# Changing a minibinder against a hydrogenase maturation protease

The target is a hydrogenase maturation protease from Eubacteriales.

Target sequence: MDNKQRNPAYEIIILGLGNPLMSDDGIGVFVADELKKMEWPPQLLIIEVGTSVFYYLQEISQARHVIAIDAFQAGGNPGCVYRLDIEDVVDCPEQDAHGISLPGIVKLARSTTGFPEAITIYGVEPEKLDFGEGLTFTAKSAVPKLISLLKDDIQKLISYNQG

Starting binder sequence: MVEVLKAEGLSEEEVKELGRKAVEIAEKYPDNYLEMIKGFIRLLGPVFSDEGAIIFVRKEDGDWVELSAKRTKDGKTKQLTIRVKLKQ

The predicted pose of the binder on its target:
């Protein structure tokens, strides 16, 4: 069966990842919450996932493009913003060691529906990952830039498919 | 092998050295894309640290990795986009 010929329910799913109780590890959930305050077309689904991405397997399997937002400790300066386009799930950064990771969920989703076709990871280099609610000033200062980049991606992806 | 697609606000010597180091990183992590990305971020971070977004784009066949970083401060732009050929 060729599931790649079906239209997915969503053109984009945005996944806010991470633990809001661990300082800058909450950046993905924070940004997803900020995005949900804006008006978006129905082709975009935004989910504040937190740490249990497996719970959203069905939604992920019905989206053409996954955009994940998370803290990404890569050895850069705190507050730096990263954007990674991933086509092969083996190259996808690990999110959490609690169980099934985002790469594993996407692989399973693709085997079921053929979706998602692509993954973009937005990362923010954390300043603090210890217990604590709320983002550091450094991580919070990256949020406007990150939202601007996300808006550009959303506009391009939805406009391309509507044209 | 490295191709420079865009360079702005960097000297010719800086661009050449960054390209050389990017090739070294790609050769160091031929089978570990995540560690290669972290290497590229550590390379570009000091150069673009103030307000930089470090953007990596991978080609579909996996033969090339595109690195893009940009910073604009006080109307002045520092930008680099390069492609690095992955080893077979």
């Amino acid at each position: 069966m060729d599931n790649k010929q079906r239209n997915p329910a969503y053109e984009i799913i945005i996944l806010g990842l991470g633990n809001p109780l661990m300082s800058d590890d909450g950046i993905g959930v924070f940004v997803a919450d900020e995005l949900k305050k804006m008006e978006w077309p129905p082709q975009l689904l935004i989910i504040e996932v937190g740490t249990s991405v497996f719970y959203y397997l069905q939604e992920i399997s019905q989206a053409r493009h996954v955009i994940a937002i998370d803290a990404f400790q890569a050895g850069g300066n705190p507050g730096c913003v990263y954007r990674l386009d991933i086509e092969d799930v083996v190259d996808c950064p690990e999110q959490d060691a609690h169980g099934i990771s985002l790469p594993g969920i996407v692989k399973l989703a693709r085997s079921t529906t053929g979706f998602p076709e692509a993954i973009t990871i937005y990362g923010v280099e954390p300043e603090k990952l210890d217990f604590g609610e709320g983002l550091t000033f450094t991580a919070k200062s990256a949020v406007p830039k990150l939202i601007s980049l996300l808006k550009d991606d959303i506009q391009k992806l939805i406009s391309y498919n509507q044209g | 092998m490295v191709e420079v697609l865009k360079a702005e606000g960097l000297s010719e010597e800086e661009v050449k050295e960054l390209g050389r180091k990017a090739v070294e990183i790609a050769e160091k992590y031929p089978d570990n894309y995540l560690e290669m990305i972290k290497g590229f971020i550590r390379l570009l971070g000091p150069v673009f640290s103030d307000e930089g977004a470090i953007i990596f784009v991978r080609k579909e066949d996996g033969d090339w990795v595109e690195l893009s970083a940009k910073r604009t401060k006080d109307g002045k732009t520092k930008q680099l986009t390069i492609r690095v050929k992955l080893k077979q």

All structures and outcomes here are computed predictions, with no measurement of binding behind them.

## Round 1: position 45

Changing the binder's Gly45 to Ser gives a better predicted binder. Gly45, in helix 2, only grazes the target's loop residue Asn77. Serine packs against the target's Gly76 and hydrogen-bonds to Asn77, including its backbone. A small polar side chain probably suits this loop, where glycines leave the backbone accessible. The change is kept.

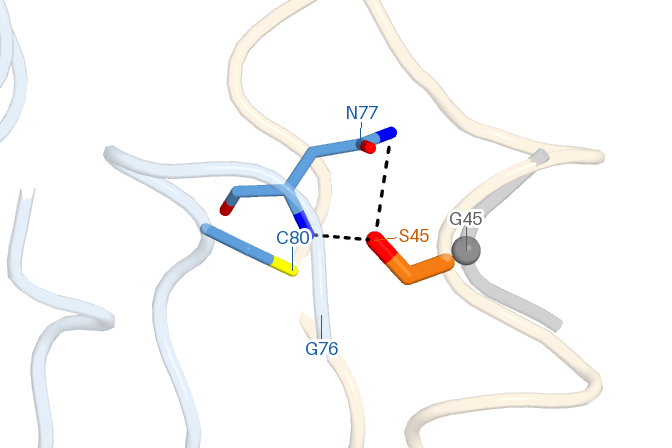
Gly45 to Ser beside the target's Gly76, Asn77 and Cys80, with the old side chain in gray, the new in orange and target residues in blue. In every panel, a dashed line is a polar contact in that particular model; the text goes by what most predictions agree on, which may be fewer bonds.

## Round 2: positions 37 and 55

With Ile37 changed to Trp and Ile55 to Tyr, the modelled interaction gets weaker. In helix 2, Trp37 keeps isoleucine's packing on the target's Phe72 and Leu84 and adds Ala74 and Tyr82. In strand 2, Tyr55 has the same partners as before. However, the binder's Ile41 loses the target's Phe72, and its Arg42 loses Ala74 and Gly75. The larger rings may displace the helix, though neither can be blamed alone. Both isoleucines stay.

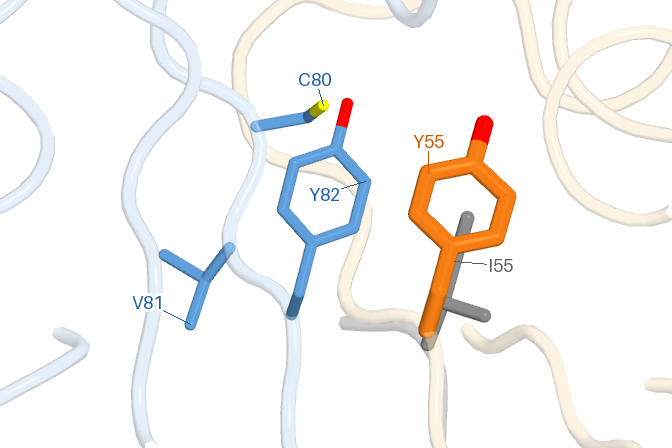
Ile55 to Tyr, with the target's Cys80, Val81 and Tyr82.

## Round 3: position 53

Ala53 to Ser is predicted to be harmless, though no help. Ala53, in strand 2, makes a backbone hydrogen bond with the target's Val81, whereas serine merely brushes Cys80 and Val81. The lost bond has no evident cost, and the best design so far keeps alanine.

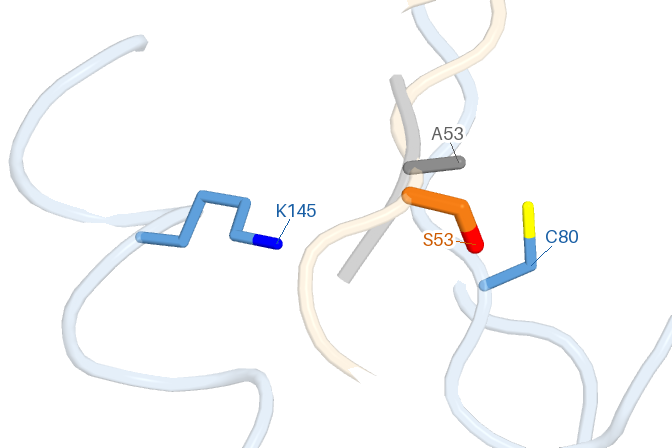
Ala53 to Ser, near the target's Cys80 and Lys145.

## Round 4: positions 41 and 45

Changing Ile41 to Leu and Ser45 to Glu makes the design much less likely to bind, by the model. Leu41 retains the target's Phe72, Ala74 and Tyr82 and adds Leu84. Glu45 still hydrogen-bonds to the target's Asn77 and reaches Cys80, but gives up Gly76 and the bond to Asn77's backbone.

The binder shifts, and its Ile55 loses packing on the target's Cys80 and Tyr82 and a backbone bond with Val81. Either new side chain could be prying the strands apart. Both are dropped.

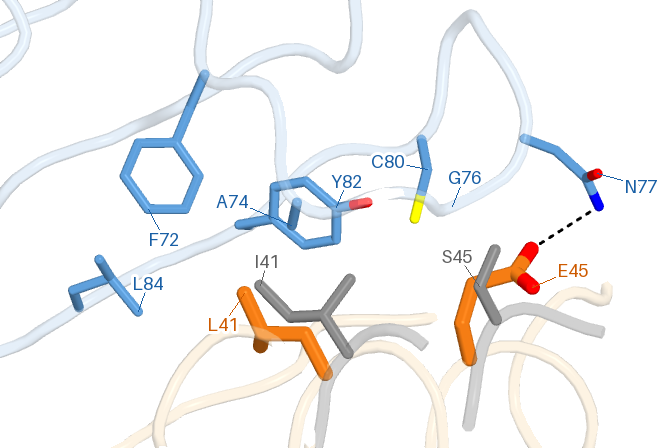
Ile41 to Leu and Ser45 to Glu, with target residues including Phe72, Asn77 and Tyr82.

## Round 5: position 53

Ala53 to Phe leaves the modelled interaction about as strong as before. The backbone bond with the target's Val81 gives way to glancing contact with Val81 and Lys145. The binder's Tyr33 and Leu34 pick up the target's Asp91 and Pro93, while its Arg42 loses a hydrogen bond and Ile55 some packing. These effects may cancel, and alanine remains.

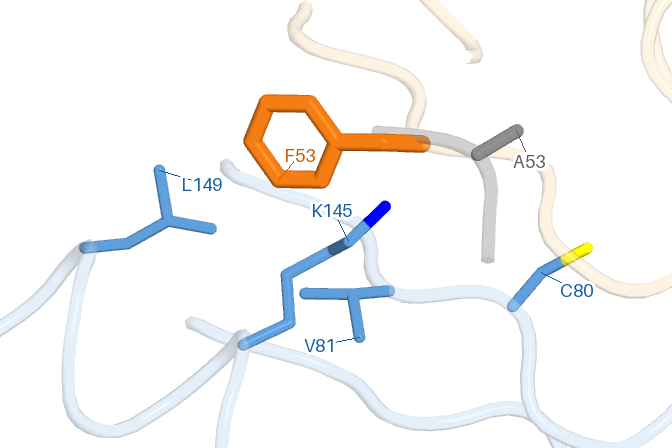
Ala53 to Phe, with the target's Cys80, Val81, Lys145 and Leu149.

## Round 6: position 50

Asp50 to Gly is predicted to be helpful. Aspartate, in the loop before strand 2, has no lasting contact with the target, and glycine only skims its Asn77. Elsewhere, the binder's Phe56 gains packing on the target's Leu149, and its Arg42 loses a bond to Ala74. Glycine may let the loop settle more easily, but its own contacts do not explain the gain. It joins the best design so far.

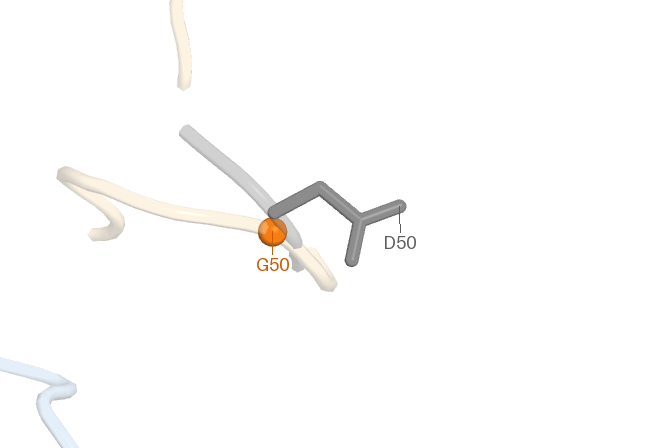
Asp50 to Gly, with no target residue near enough to draw.

## Round 7: position 53

Ala53 to Ser, now alongside Gly50, is expected to give neither a stronger nor a weaker binder. This time serine preserves the backbone bond with the target's Val81, but its hydroxyl finds no partner on the target. Alanine is retained.

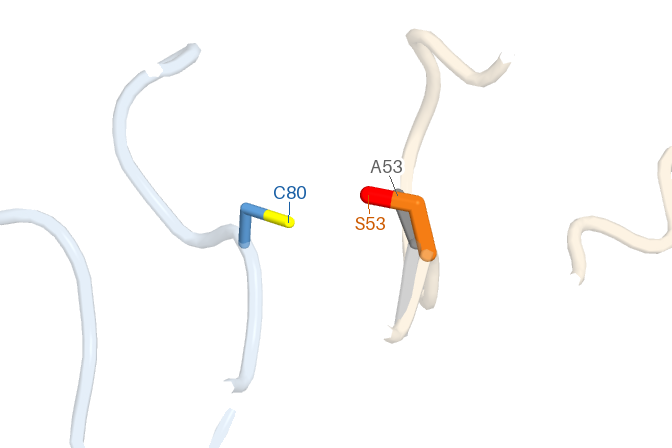
Ala53 to Ser, beside the target's Cys80.

## Round 8: position 53

Ala53 to Asp yields a poorer predicted binder. Aspartate trades the backbone bond with the target's Val81 for a salt bridge with Lys145. Meanwhile, the binder's Ser45 comes off the target's Gly76, and its Phe56 off Leu149. Since serine and phenylalanine can lose the Val81 bond harmlessly, the charge and the disturbed packing are likelier causes. The change is rejected.

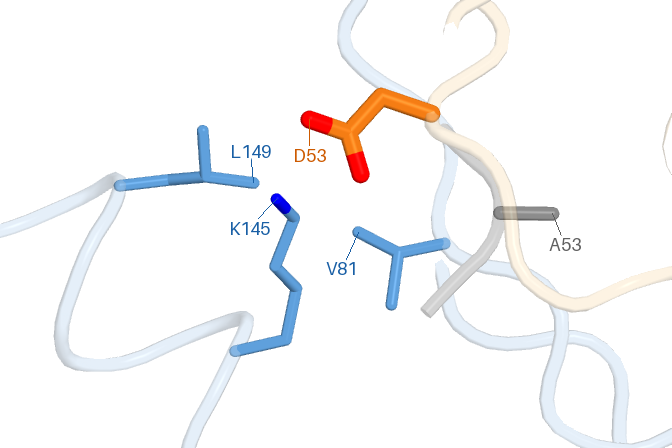
Ala53 to Asp, with the old binder laid onto the new pose, near the target's Val81, Lys145 and Leu149.

## Round 9: positions 49 and 51

When Ser49 and Glu51 both change to Pro, the modelled interaction gets stronger. Pro49, like serine, lies just within reach of the target's Asn77. Pro51 packs on the target's Gly79, where glutamate only brushed Ser141, and the binder's Arg42 regains its bond to Ala74's backbone. Proline restricts backbone motion, so the pair may hold this loop in a suitable shape. Their separate effects are unknown, and both are carried forward.

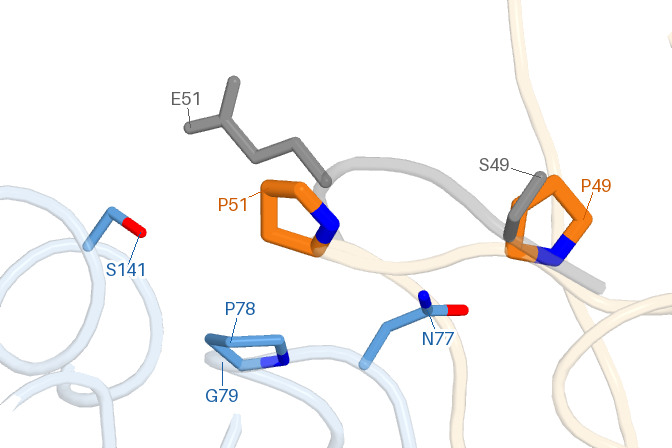
Ser49 to Pro and Glu51 to Pro, with the target's Asn77, Pro78, Gly79 and Ser141.

## Round 10: positions 34 and 50

Leu34 to Asp with Gly50 to Ser is predicted to be harmful. Leu34, in helix 2, packs on the target's Phe72, which aspartate hardly reaches. Ser50 replaces glycine's faint contacts with hydrogen bonds to the backbone of the target's Pro78 and Cys80. However, the binder's Pro51 leaves the target's Gly79, and its Ile54 swaps Lys145 for Val81. Lost hydrophobic packing or a reshaped loop could be responsible. Neither change is kept.

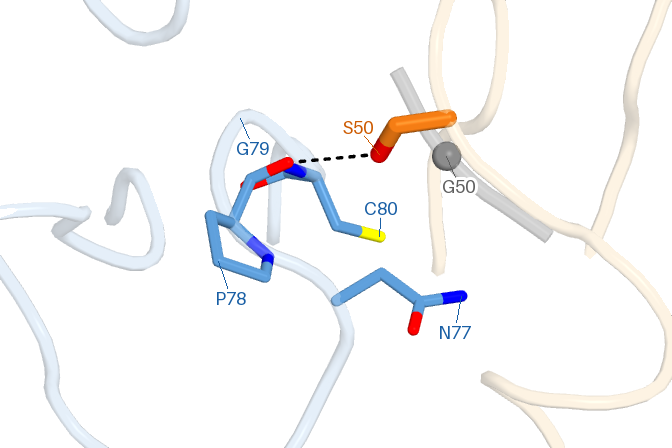
Gly50 to Ser, with the target's Asn77, Pro78, Gly79 and Cys80.

## Round 11: positions 53 and 59

With Ala53 changed to Phe and Lys59 to His, the design is expected to be a far weaker binder. Phe53 packs on the target's Val81 and Lys145 but loses alanine's backbone bond. Lys59, further along strand 2, rests against the target's Glu87, whereas histidine holds no steady contact.

The binder moves, and its Gly52 and Ile54 now bond with the target's Val81, suggesting that the strand has slipped. Ile54 also leaves the target's Lys145 and Leu149. Phe53 alone was harmless in an earlier design, which casts suspicion on His59 without isolating it. Both are discarded.

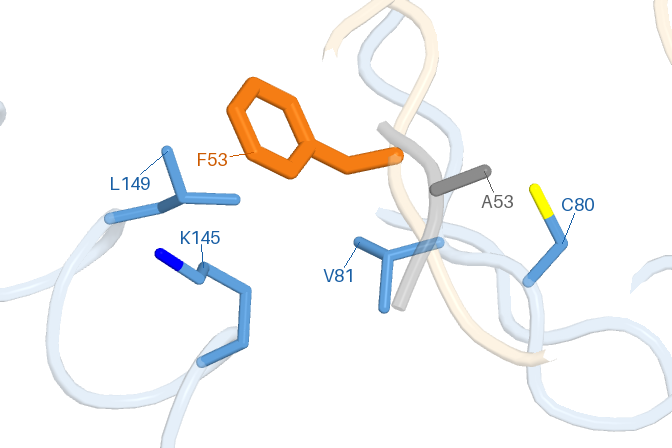
Ala53 to Phe, among the target's Cys80, Val81, Lys145 and Leu149.

## Round 12: position 40

After Phe40 changes to Trp, the design is about as likely to bind, by the model. Neither ring at this helix 2 position keeps contact with the target. Elsewhere, the binder's Tyr33 and Lys59 gain hydrogen bonds to the target's Asp85, while its Arg58 leaves Asp85 and nears the similarly charged Arg83. Phenylalanine stays.

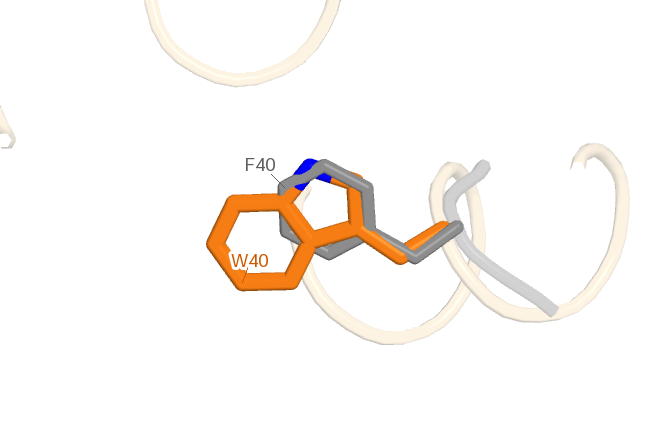
Phe40 to Trp, with no target residue within drawing range.

## Round 13: positions 41, 49, 57 and 59

Changing Ile41 to Leu, Pro49 to Leu, Val57 to Ala and Lys59 to His gives a much poorer predicted binder. Both leucines keep their predecessors' contacts, although the binder's Pro51 loses the target's Gly79. His59 moves from the target's Glu87 to Asp91. Ala57, in strand 2, loses valine's packing on the target's Leu84 and its backbone bond with Asp85.

A loosened strand is a plausible cause, but Leu41 and His59 each appeared in an earlier large setback too. None of these changes is adopted.

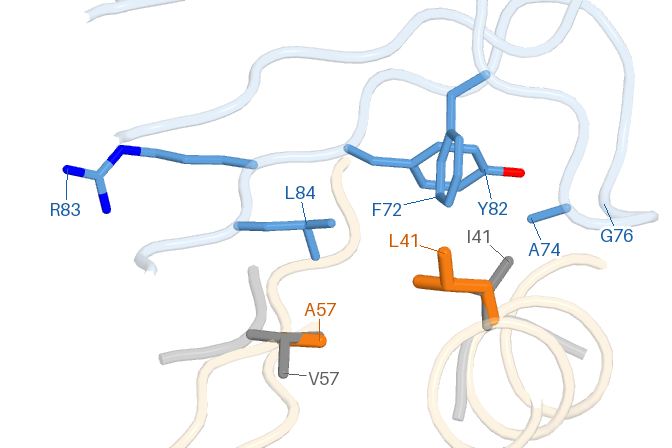
Ile41 to Leu and Val57 to Ala, with target residues including Phe72, Tyr82 and Leu84.

## Round 14: position 58

Arg58 to Tyr is predicted to be very harmful. Both side chains, on strand 2, pack against the target's Asp85, and tyrosine even adds a hydrogen bond to Glu87, so the contacts do not account for the drop. Removing a positive charge near these acidic residues may be the cost. Arginine stays.

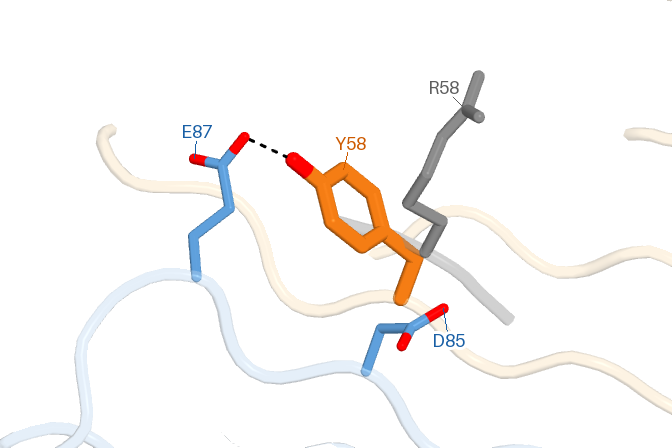
Arg58 to Tyr, beside the target's Asp85 and Glu87.

## Round 15: positions 33, 53, 56 and 57

Changing Tyr33 to Met, Ala53 to Ser, Phe56 to His and Val57 to Ile makes the design more likely to bind, by the model. Met33, like tyrosine, is only marginally in contact, and Ser53 exchanges the backbone bond with the target's Val81 for light contacts. His56 still packs on the target's Arg83 and trades Leu149 for a hydrogen bond to Asp85. Ile57 keeps valine's packing on the target's Leu84 and its backbone bonds with Arg83 and Asp85.

The binder's Lys59 gains a backbone bond with the target's Asp85, though its Pro51 loses Gly79. This end of the strand may be better secured, but no single change can take the credit. All enter the best design so far.

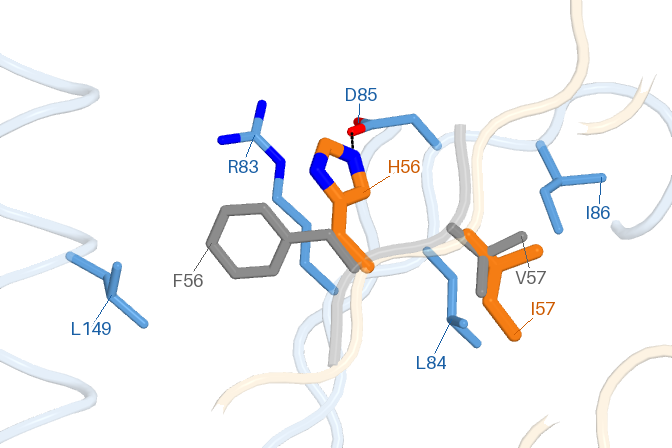
Phe56 to His and Val57 to Ile, with target residues including Arg83, Leu84 and Asp85.

## Round 16: positions 34 and 37

Changing Leu34 to Lys and Ile37 to Leu weakens the modelled interaction. Lys34 leaves the target's Phe72 for Pro93 and the backbone of Glu94. Leu37 also turns to Pro93, abandoning Phe72, Leu84 and Ile86. The binder's Asp61 comes close to the target's Asp88, another negative charge. The new loop contacts probably cannot replace the lost hydrophobic packing, and both changes are dropped.

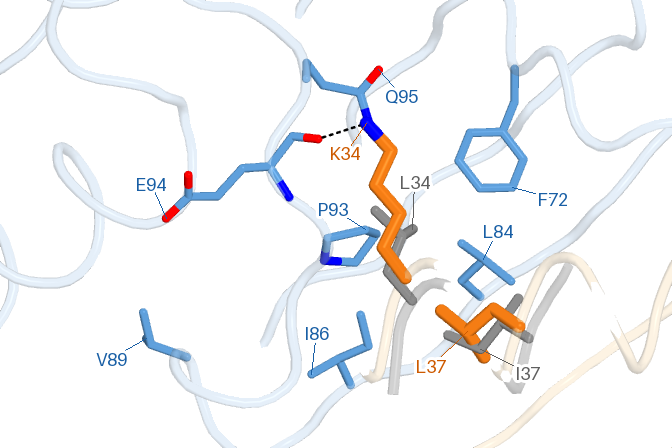
Leu34 to Lys and Ile37 to Leu, with target residues including Phe72, Leu84, Ile86 and Pro93.

## What the predictions favor

The best design overall comes from round 15. It is a far better predicted binder than the starting design, and its interface is modelled with confidence.

Final binder sequence: MVEVLKAEGLSEEEVKELGRKAVEIAEKYPDNMLEMIKGFIRLLSPVFPGPGSIIHIRKEDGDWVELSAKRTKDGKTKQLTIRVKLKQ

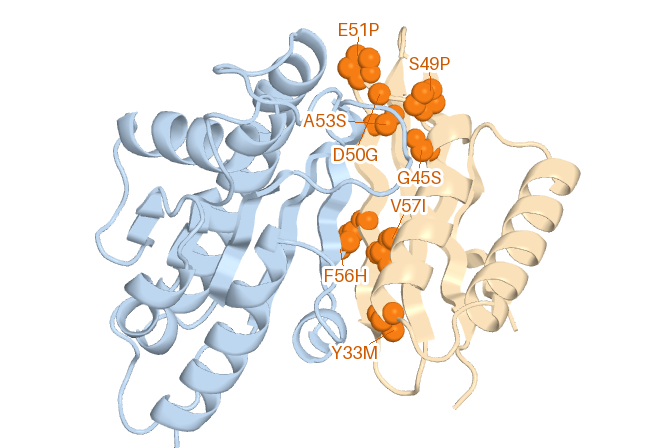
The final complex, with the target in pale blue, the binder in pale orange and side chains that differ from the start as orange spheres.

The predictions favor a helix that covers the target's hydrophobic patch of Phe72, Ala74, Tyr82, Leu84 and Ile86. The binder does this with Leu34, Ile37, Ile41 and the side chain of Lys38. Its Arg42 and small, polar Ser45 hydrogen-bond to the target's loop from Ala74 to Asn77. Next, the binder's Pro49, Gly50 and Pro51 form a favored loop, apparently more through shape than contact.

The binder's strand 2 pairs with the target's backbone at Val81, Arg83 and Asp85 through Ile55, Ile57 and Lys59. Branched hydrophobic side chains suit binder positions 54, 55 and 57, with Ile54 reaching the target's Lys145 and Leu149. Near the target's Asp85, the favored binder residues are the polar His56 and positive Arg58 and Lys59.

On the binder, the clearest changes to avoid are Asp at 53 and Tyr at 58. Charges at 34, Trp or Leu at 37, Leu at 41, Glu at 45, Ser at 50, Tyr at 55, Ala at 57 and His at 59 are also suspect, though tested only in combinations. The predictions do not reliably reward an extra hydrogen bond or salt bridge, especially when existing packing or strand pairing suffers.